Changing a nanobody against a SleB domain protein

The target is a cell wall hydrolase SleB domain-containing protein from Eubacteriales.

Target sequence: MHLLAHVVYGEARGEDYIGKVAVAAVVLNRVKSPHFPNTIKEVIYQPGAFTCVDDGQINLKPDHEAYLAAADAILGKDPTKGCLFYMNPRTATSRWMRKRISADNATVIGNHVFVP

Starting nanobody, the first reference, numbered sequentially along its chain: QVQLQESGGGLVQPGGSLRLSCAASGSISSIVKTGWYRQAPGKQRELVAAIASDDSTAYADSVKGRFTISRDNAKNTVYLQMNSLKPEDTAVYYCTANALLLDDPYWGQGTQVTVSS

This is the structural model for those sequences.
């Protein structure tokens, strides 16, 4: 619960509530996926997985809305319908990520594009 | 609690086959992913294969095309079919299962697979 809320705050504190739930859901979808580690902690600390780990924002105290969004995702709310990746298309430079968002399965929520 | 019981290990010649089984019991409704890890002497434990609740799968590069993970939900059992076995596959094979919020996955006791001429 705490660590998931920290990632939500560090990655999505400027997003509307549904965008916060979406980021939390991506973390949990990775835990469920056979291609990702088995625990929330391992998923969050994969090298390069979340900017908030690299820049230290994961250590900021989450607000109430971040905790609520994490709780909703844990209870099964997933606005992304199973997506494993997201990016801000204004700031993303990864060719791999841009190639992925050209697929028919991309979902826009707030400032992020979510893909399978 | 969840209990995992592996079976099917043994001694086999190079090029041979084995089928490992992992039977799960207990509070199994919380399991979201099941998998196989292996550990050879002096090496770190490594992922071999995983299967999620939607039947999607992943494999280590070293076993792709040779090993197949599958599930029988009626028996609460996950299988690892291991074909074209090599001496490098010699290890203790562990079944794992994880639930979404656990800090550590459940682990079986392990089953020895030995591939030698």
């Amino acid at each position: 619960m705490h660590l998931l809320a920290h990632v939500v705050y560090g990655e999505a504190r400027g997003e509307d509530y549904i965008g916060k739930v979406a980021v939390a859901a991506v973390v949990l979808n990775r835990v469920k996926s056979p291609h990702f580690p088995n625990t929330i902690k391992e998923v969050i600390y994969q090298p390069g997985a979340f900017t908030c780990v690299d820049d230290g924002q994961i250590n900021l105290k989450p607000d109430h809305e971040a905790y609520l969004a994490a709780a909703d995702a844990i209870l099964g709310k997933d606005p992304t319908k199973g997506c494993l990746f997201y990016m801000n298309p204004r700031t993303a430079t990864s060719r791999w990520m841009r190639k992925r968002i050209s697929a028919d399965n991309a979902t826009v929520i707030g400032n992020h594009v979510f893909v399978p | 609690q969840v209990q995992l019981q592996e079976s099917g290990g043994g001694l086999v010649q190079p090029g041979g086959s084995l089928r490992l089984s992992c039977a799960a019991s207990g509070s199994i409704s919380s399991i979201v992913k099941t998998g196989w890890y292996r550990q050879a002497p002096g090496k770190q434990r490594e992922l071999v294969a995983a299967i999620a609740s939607d039947d999607s799968t992943a494999y280590a590069d070293s076993v792709k095309g040779r090993f197949t993970i599958s599930r029988d939900n009626a028996k609460n059992t996950v299988y690892l079919q291991m074909n074209s076995l090599k001496p490098e596959d010699t290890a203790v094979y562990y079944c794992t299962a994880n639930a979404l919020l656990l800090d550590d996955p459940y682990w079986g006791q392990g089953t020895q697979v030995t591939v030698s001429s």

All structures and binding effects described here are predicted, and none has been measured.

1. The nanobody's CDR2 residues Ala52 and Ala58 both rest against target Pro34, and Ala58 also meets target His35. How does Ala52Gly/Ala58Tyr affect the predicted thermodynamic favourability of binding? It goes down, and the reference stays. The mutant has no reliable placement on the target, so its contacts cannot explain the loss, and neither change can be blamed alone.

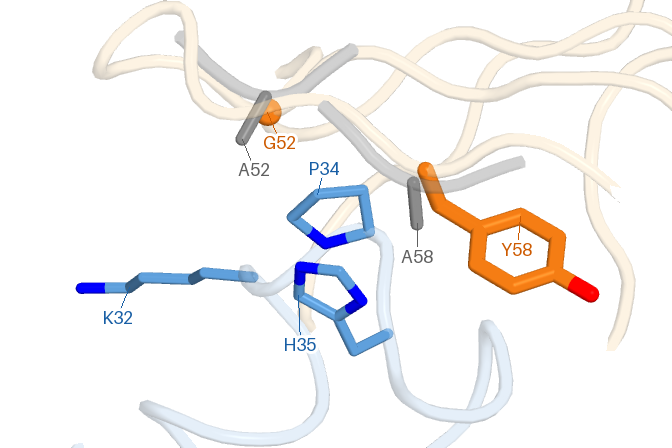
Ala58Tyr and Ala52Gly near target Lys32, Pro34 and His35, with old side chains gray, new ones orange and target residues blue. Each close-up shows one of several predicted models, with close polar atoms joined by dashes; some don't hold up in repeat predictions, and the text doesn't count them.

2. In CDR3, Leu100 lies against target Leu28, Val31 and Lys32, Leu101 meets target Ile74, and Leu102 grazes target Thr39. Does Leu100Tyr/Leu101Asp/Leu102Val tighten or loosen the modelled complex? It loosens it greatly, and the mutant is dropped. Its position on the target is uncertain. A bulkier ring and a carboxylate may be poor substitutes for leucines on this largely nonpolar patch.

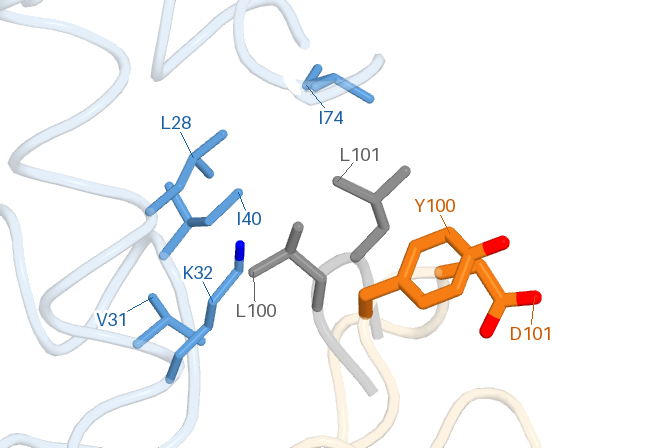
Leu100Tyr and Leu101Asp, overlaid on the reference pose, with target Leu28, Val31, Lys32, Ile40 and Ile74.

3. CDR3 Asn98 sits against target Asn38 and hydrogen-bonds to its backbone, while Pro105 brushes target Asn38 and Thr39. Would I regret ordering Asn98Gly/Pro105Gln? Probably; predicted binding gets worse, so the reference stands. Gln105 hydrogen-bonds to target Asn38 and Glu42, and nanobody Thr96 also bonds to Asn38. But Gly98 hardly reaches that residue, framework Tyr37 loses its bond to it, and Leu101 leaves target Ile74. The new bonds apparently do not repay these losses.

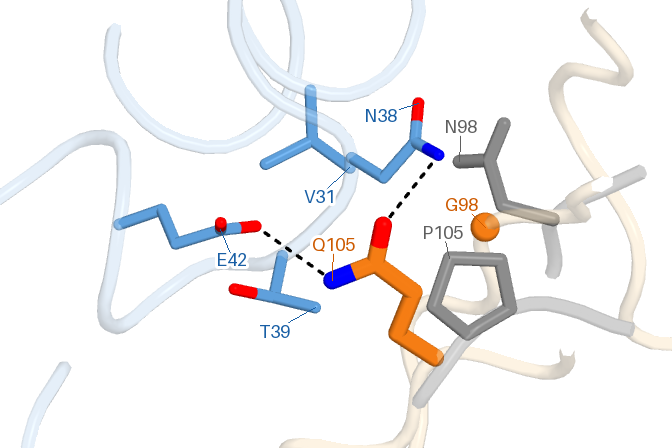
Pro105Gln and Asn98Gly with target Val31, Asn38, Thr39 and Glu42.

4. CDR1 Val32 leans on target Lys32, and CDR2 Ser56 on target Pro34. True or false: Val32Arg/Ser56Gly and the reference are predicted to bind about equally? False; the mutant fares far worse and is discarded. No dependable complex emerges. Arginine would bring a positive charge beside the target's lysine, and glycine would remove a side-chain contact, so either could contribute.

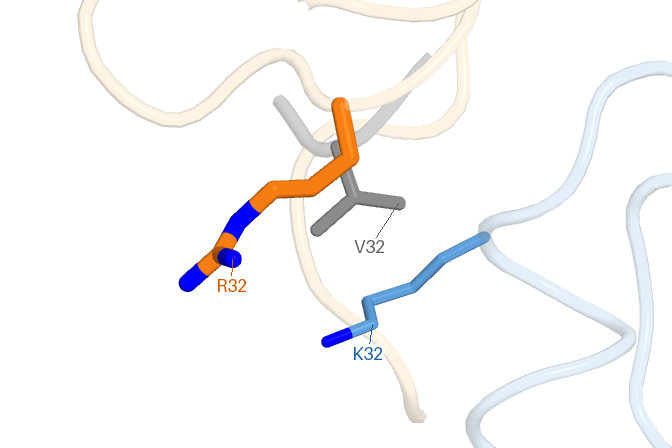
Val32Arg beside target Lys32.

5. CDR2 Ala50 contacts target Pro34, and CDR3 Asp104 just reaches target Thr39. What does Ala50Gly/Asp104Glu do to the computed favourability of binding? It lowers it, leaving the reference in place. Glu104 remains peripheral, while Gly50 nearly loses touch with the proline. The missing methyl group is the likelier cause, since a proline ring offers mainly nonpolar contact, though it is not tested alone.

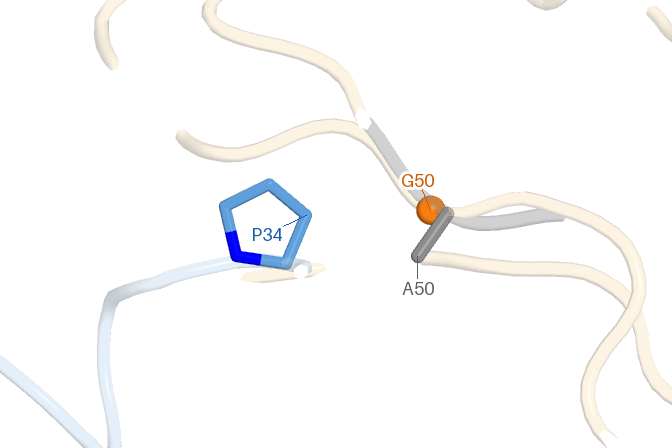
Ala50Gly beside target Pro34.

6. CDR1 Ser30 has no consistent target contact, Ala58 touches target Pro34 and His35, and Asn98 bonds to the backbone of target Asn38. Is the modelled complex tighter or looser with Ser30Gly/Ala58Tyr/Asn98Thr? It is tighter, and this mutant becomes the reference. Tyr58 meets the same two residues, plausibly covering more of their rings than alanine can. Thr98 both touches and hydrogen-bonds to Asn38. Gly30 stays clear of the target, and Leu100 slips off target Leu28. The credit belongs to the three changes together.

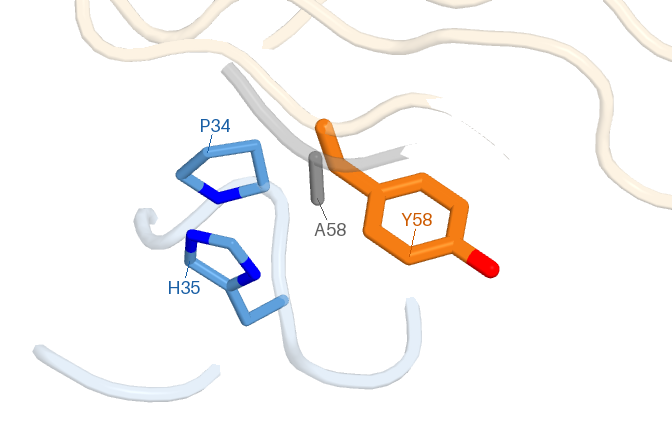
Ala58Tyr with target Pro34 and His35.

7. Tyr58 now covers target Pro34 and His35, and Leu101 rests on target Ile74. Is Tyr58Arg/Leu101Ile an order I would regret? Not really; predicted binding is about the same, and the reference is retained. Arg58 keeps both contacts, perhaps because its long chain and flat tip can stand in for a ring. Ile101 only skims Ile74, suggesting some tolerance there, unless the two changes offset each other.

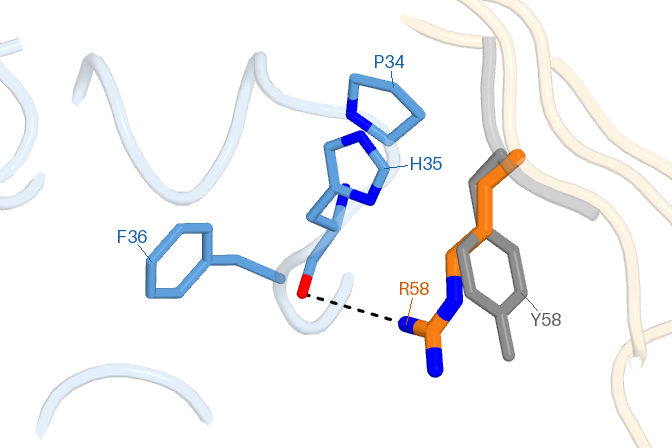
Tyr58Arg with target Pro34, His35 and Phe36.

8. Thr98 touches and hydrogen-bonds to target Asn38, while Leu102 grazes target Thr39. Should Thr98Gly/Leu102Thr be expected to bind about as well as the reference? No, it is predicted to bind worse and is set aside. Thr102 remains marginal, and Gly98 scarcely meets Asn38. As in mutant 3, nanobody Tyr37 loses its bond to Asn38 while Thr96 gains one. Although Pro105 picks up target Thr39 and Glu42, the repeated pattern suggests that a side chain at 98 helps organize this region.

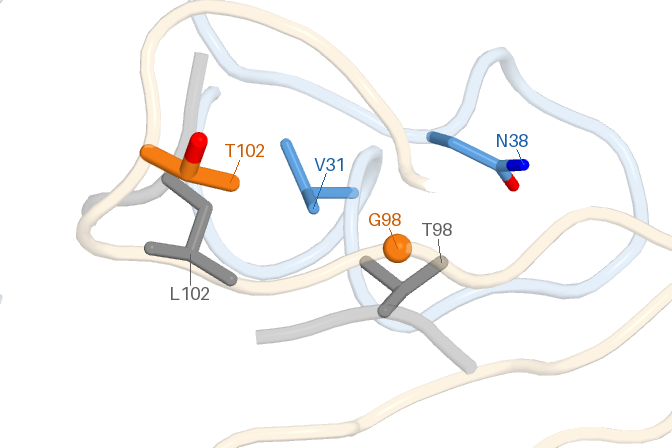
Thr98Gly and Leu102Thr with target Val31 and Asn38.

9. Thr98 holds target Asn38, and CDR3 Asp103 lies at the edge of target Thr39. Which way does Thr98Ser/Asp103Glu move the predicted favourability of binding? Down, so the reference is kept. Glu103 remains on the fringe. Ser98 still touches Asn38 but makes no hydrogen bond despite having a hydroxyl. Threonine's methyl group may help point that hydroxyl at the target.

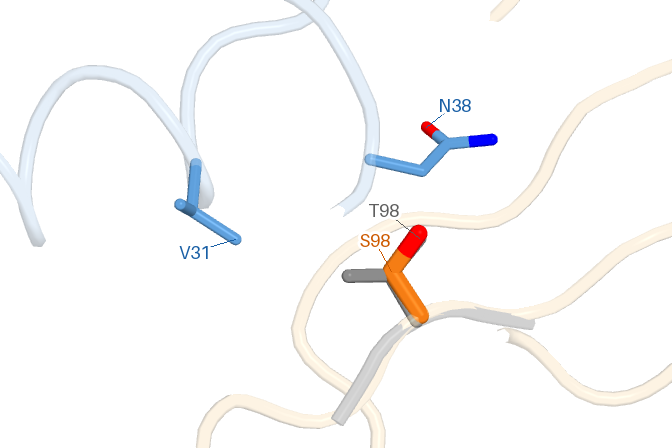
Thr98Ser with target Val31 and Asn38.

10. Thr98 bonds to target Asn38, Leu101 contacts target Ile74, and Asp104 skims target Thr39. Does Thr98Ile/Leu101Ile/Asp104Ile tighten or loosen the computed complex? It loosens it and is not carried forward. Ile98 touches Asn38, but its side chain cannot hydrogen-bond. Neither Ile101 nor Ile104 keeps a steady contact, and Pro105 leaves Asn38. Leu100 regains target Leu28, and Asp103 engages target Thr39 and the Ile40 backbone, evidently without making up the difference. Branching alone seems insufficient at 98.

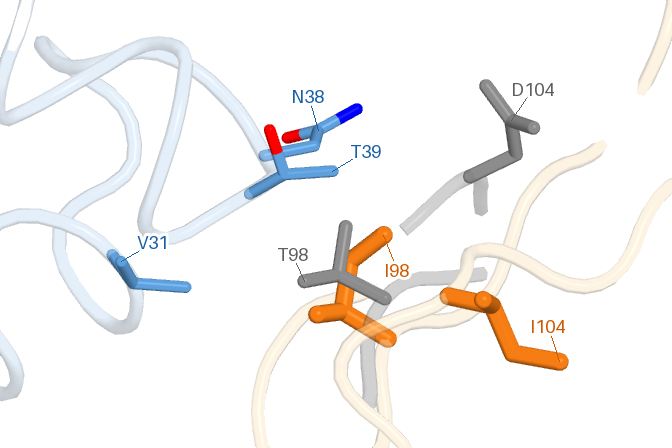
Thr98Ile and Asp104Ile with target Val31, Asn38 and Thr39.

11. Val32 sits against target Lys32, and Ala52 against target Pro34. Would ordering Val32Leu/Ala52Leu bring regret? Very probably; predicted binding is far worse, and the reference stays. The mutant cannot be placed with confidence. Both changes preserve nonpolar character while adding bulk, so crowding at one or both sites is a reasonable guess.

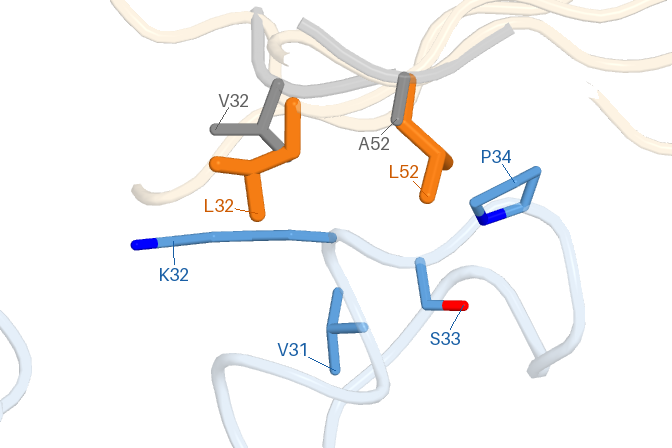
Ala52Leu and Val32Leu, overlaid on the reference pose, with target Val31, Lys32, Ser33 and Pro34.

12. Asp103 and Asp104 each make only glancing contact with target Thr39. True or false: Asp103Thr/Asp104Ser leaves predicted binding about equal to the reference? False; it binds better in the model and becomes the new reference. Both replacements still only graze Thr39, while the hydrogen bond from Thr98 shifts to the backbone of target Asn38. The contacts explain little. Removing two negative charges might ease repulsion within the loop or with nearby target Glu42.

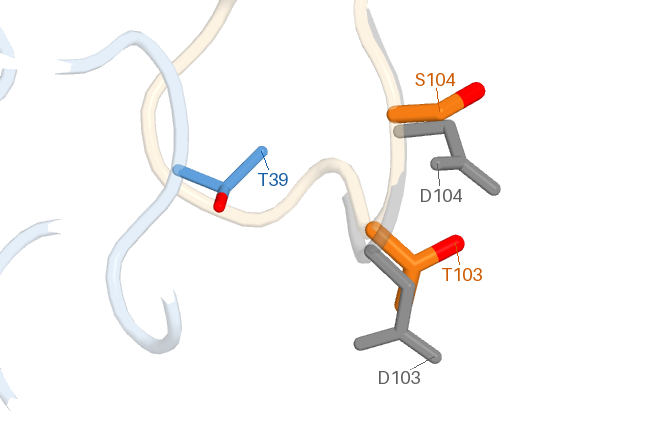
Asp103Thr and Asp104Ser near target Thr39.

13. Val32 contacts target Lys32, Ser56 contacts target Pro34, and Tyr58 spans target Pro34 and His35. How does the predicted favourability of binding respond to Val32Ile/Ser56Gln/Tyr58Ile? It falls sharply, and the mutant is rejected. All three replacements keep their partners, and Ile32 adds target Val31, but Ala50 loses Pro34. Larger residues at 32 and 56, or a branched one at 58, may unseat the proline, though so modest a shift in contacts hardly explains so large a drop.

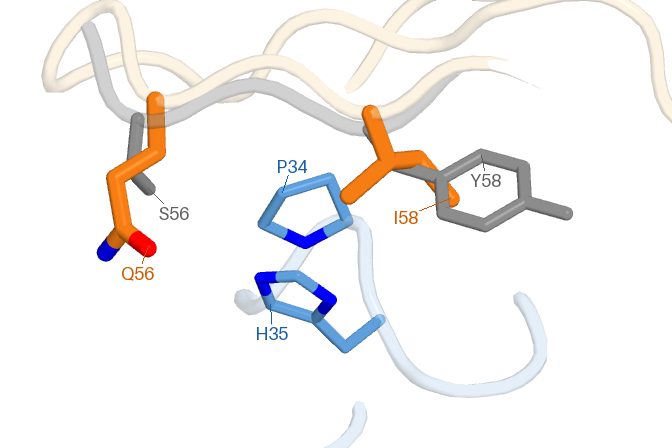
Tyr58Ile and Ser56Gln with target Pro34 and His35.

14. Ala52 touches target Pro34, and Leu100 lies against target Val31 and Lys32. Does Ala52Asn/Leu100Asp make the modelled complex tighter or looser? Much looser, so the reference holds. No trustworthy binding arrangement appears. Aspartate might seem a natural partner for the lysine, but it gives up leucine's nonpolar surface, and asparagine may also be too large or polar beside the proline.

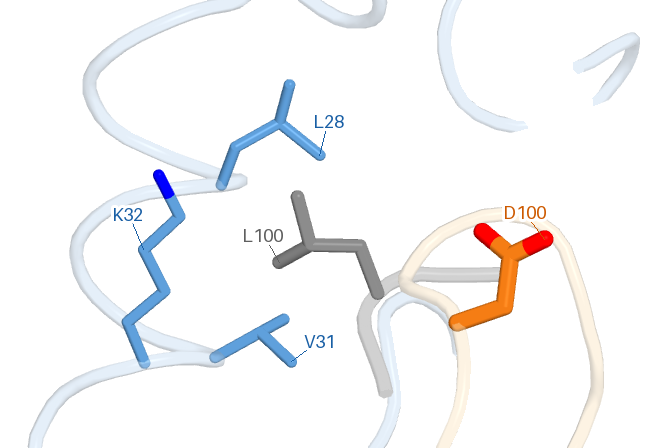
Leu100Asp with target Leu28, Val31 and Lys32.

15. Leu100 meets target Val31 and Lys32, Leu101 meets target Ile74, and Ser104 brushes target Thr39. Would I be sorry to have ordered Leu100Phe/Leu101Asp/Ser104Gln? Most likely; predicted binding is far worse, and nothing is adopted. The mutant's placement is unresolved. Like mutant 2, it combines a ring at 100 with a charge at 101, so poor fit and lost nonpolar contact remain inseparable explanations.

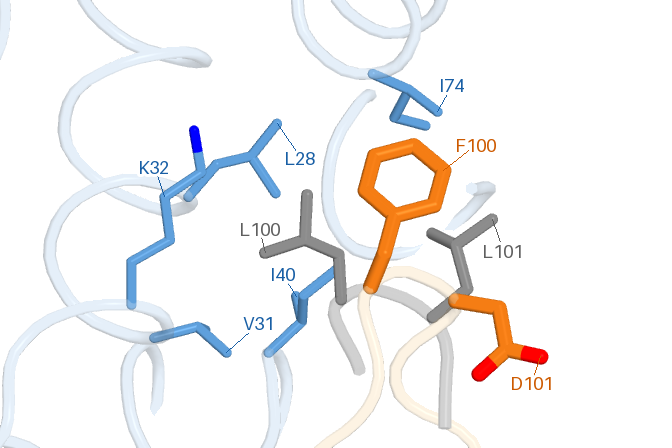
Leu100Phe and Leu101Asp, overlaid on the reference pose, with target Leu28, Val31, Lys32, Ile40 and Ile74.

16. Val32 and Leu100 both press on target Lys32, and Leu100 also reaches target Val31. True or false: Val32Pro/Leu100Ser matches the reference in predicted binding? False; it is far worse, and the reference remains. The model finds no convincing complex. Proline could distort CDR1 next to nanobody Lys33, which hydrogen-bonds extensively to the target, while serine offers little to replace leucine's nonpolar bulk.

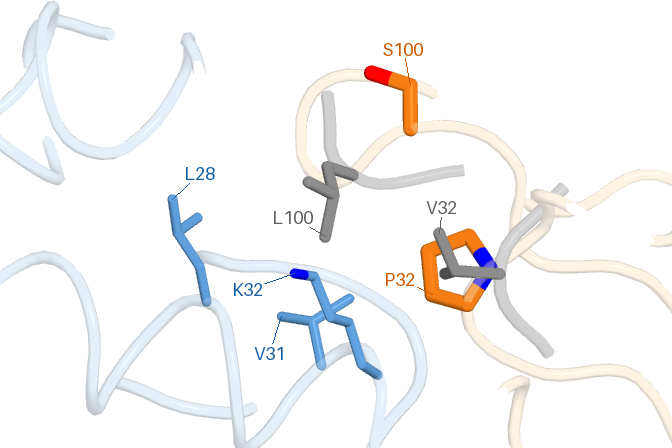
Leu100Ser and Val32Pro, overlaid on the reference pose, with target Leu28, Val31 and Lys32.

17. Ala52 rests on target Pro34, and CDR3 Ala99 just reaches target Asn38. How is the computed favourability of binding affected by Ala52Gly/Ala99Tyr? It goes up, and this mutant becomes the reference. Gly52 lightly touches target Lys32 and Pro34, Tyr99 only grazes Asn38, and the Thr98 hydrogen bond moves from the backbone of Asn38 to its side chain. These contacts do not explain the gain. Gly52 and Tyr58 also occur together in the poorer mutant 1, so their effect appears to depend on the surrounding sequence.

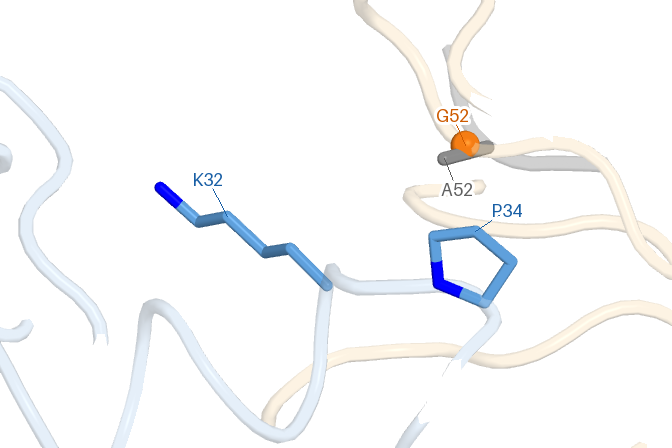
Ala52Gly with target Lys32 and Pro34.

18. In this reference, Leu100 contacts target Leu28, Val31 and Lys32, and Ser104 skims target Thr39. Does Leu100Arg/Ser104Asn tighten or loosen the predicted complex? It loosens it greatly and is discarded. No reliable bound position is found. Arginine is the likelier culprit, since it would put a positive charge beside two nonpolar residues and a lysine, whereas position 104 is peripheral.

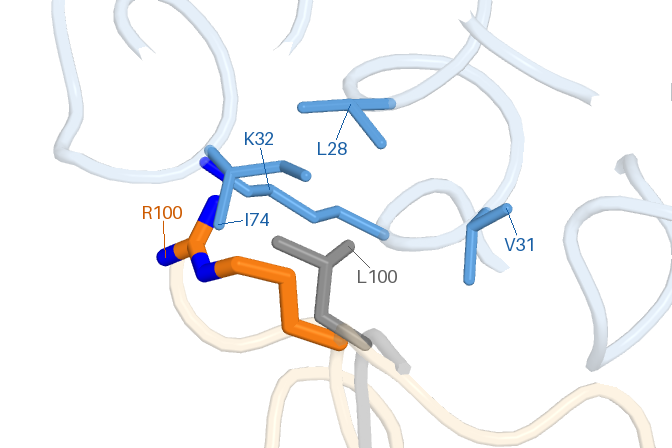
Leu100Arg, overlaid on the reference pose, with target Leu28, Val31, Lys32 and Ile74.

The best design overall is mutant 17, which carries Ser30Gly/Ala52Gly/Ala58Tyr/Asn98Thr/Ala99Tyr/Asp103Thr/Asp104Ser. It is predicted to bind far better than the start, with a confidently modelled interface.

Its sequence: QVQLQESGGGLVQPGGSLRLSCAASGSISGIVKTGWYRQAPGKQRELVAAIGSDDSTYYADSVKGRFTISRDNAKNTVYLQMNSLKPEDTAVYYCTATYLLLTSPYWGQGTQVTVSS

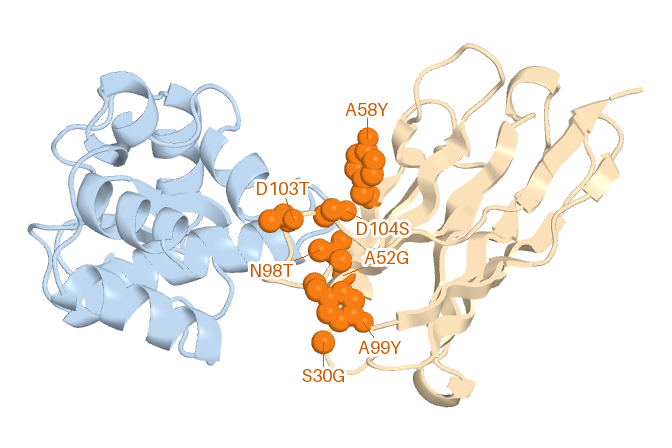
The final complex, with the target pale blue, the nanobody pale orange and side chains that differ from the start as orange spheres.

The predictions favor a binder that grips the target loop from Ser33 to Thr39 and covers the helical residues beside it. Nanobody Lys33, never changed here, hydrogen-bonds to the backbones of target Val31, Ser33, Phe36 and Pro37, and to Asn38. Target Asn38 also bonds to nanobody Tyr37 and Thr98 and touches Pro105. Position 98 seems to need a compact side chain that both fills space and holds a hydrogen bond: mutants that replace threonine with glycine, serine or isoleucine all fare worse.

Around target Pro34 and His35, the models favor small residues at nanobody 50, 52 and 56, with Ala50 keeping its methyl group, and a broad side chain at 58, either tyrosine or possibly arginine. The backbone of nanobody Thr57 adds a hydrogen bond to His35.

On the helices, they favor nanobody Val32 against target Lys32, Leu100 against target Leu28, Val31 and Lys32, and an aliphatic residue at 101 near target Ile74. Every mutant altering 32 or 100 is predicted to bind far worse, although each carries other changes too. At the rim, the neutral pair Thr103 and Ser104 is preferred to two aspartates. The predictions argue against replacing Val32 or Leu100, putting a negative charge at 101, adding bulk at 52, or giving up the hydrogen bond at 98.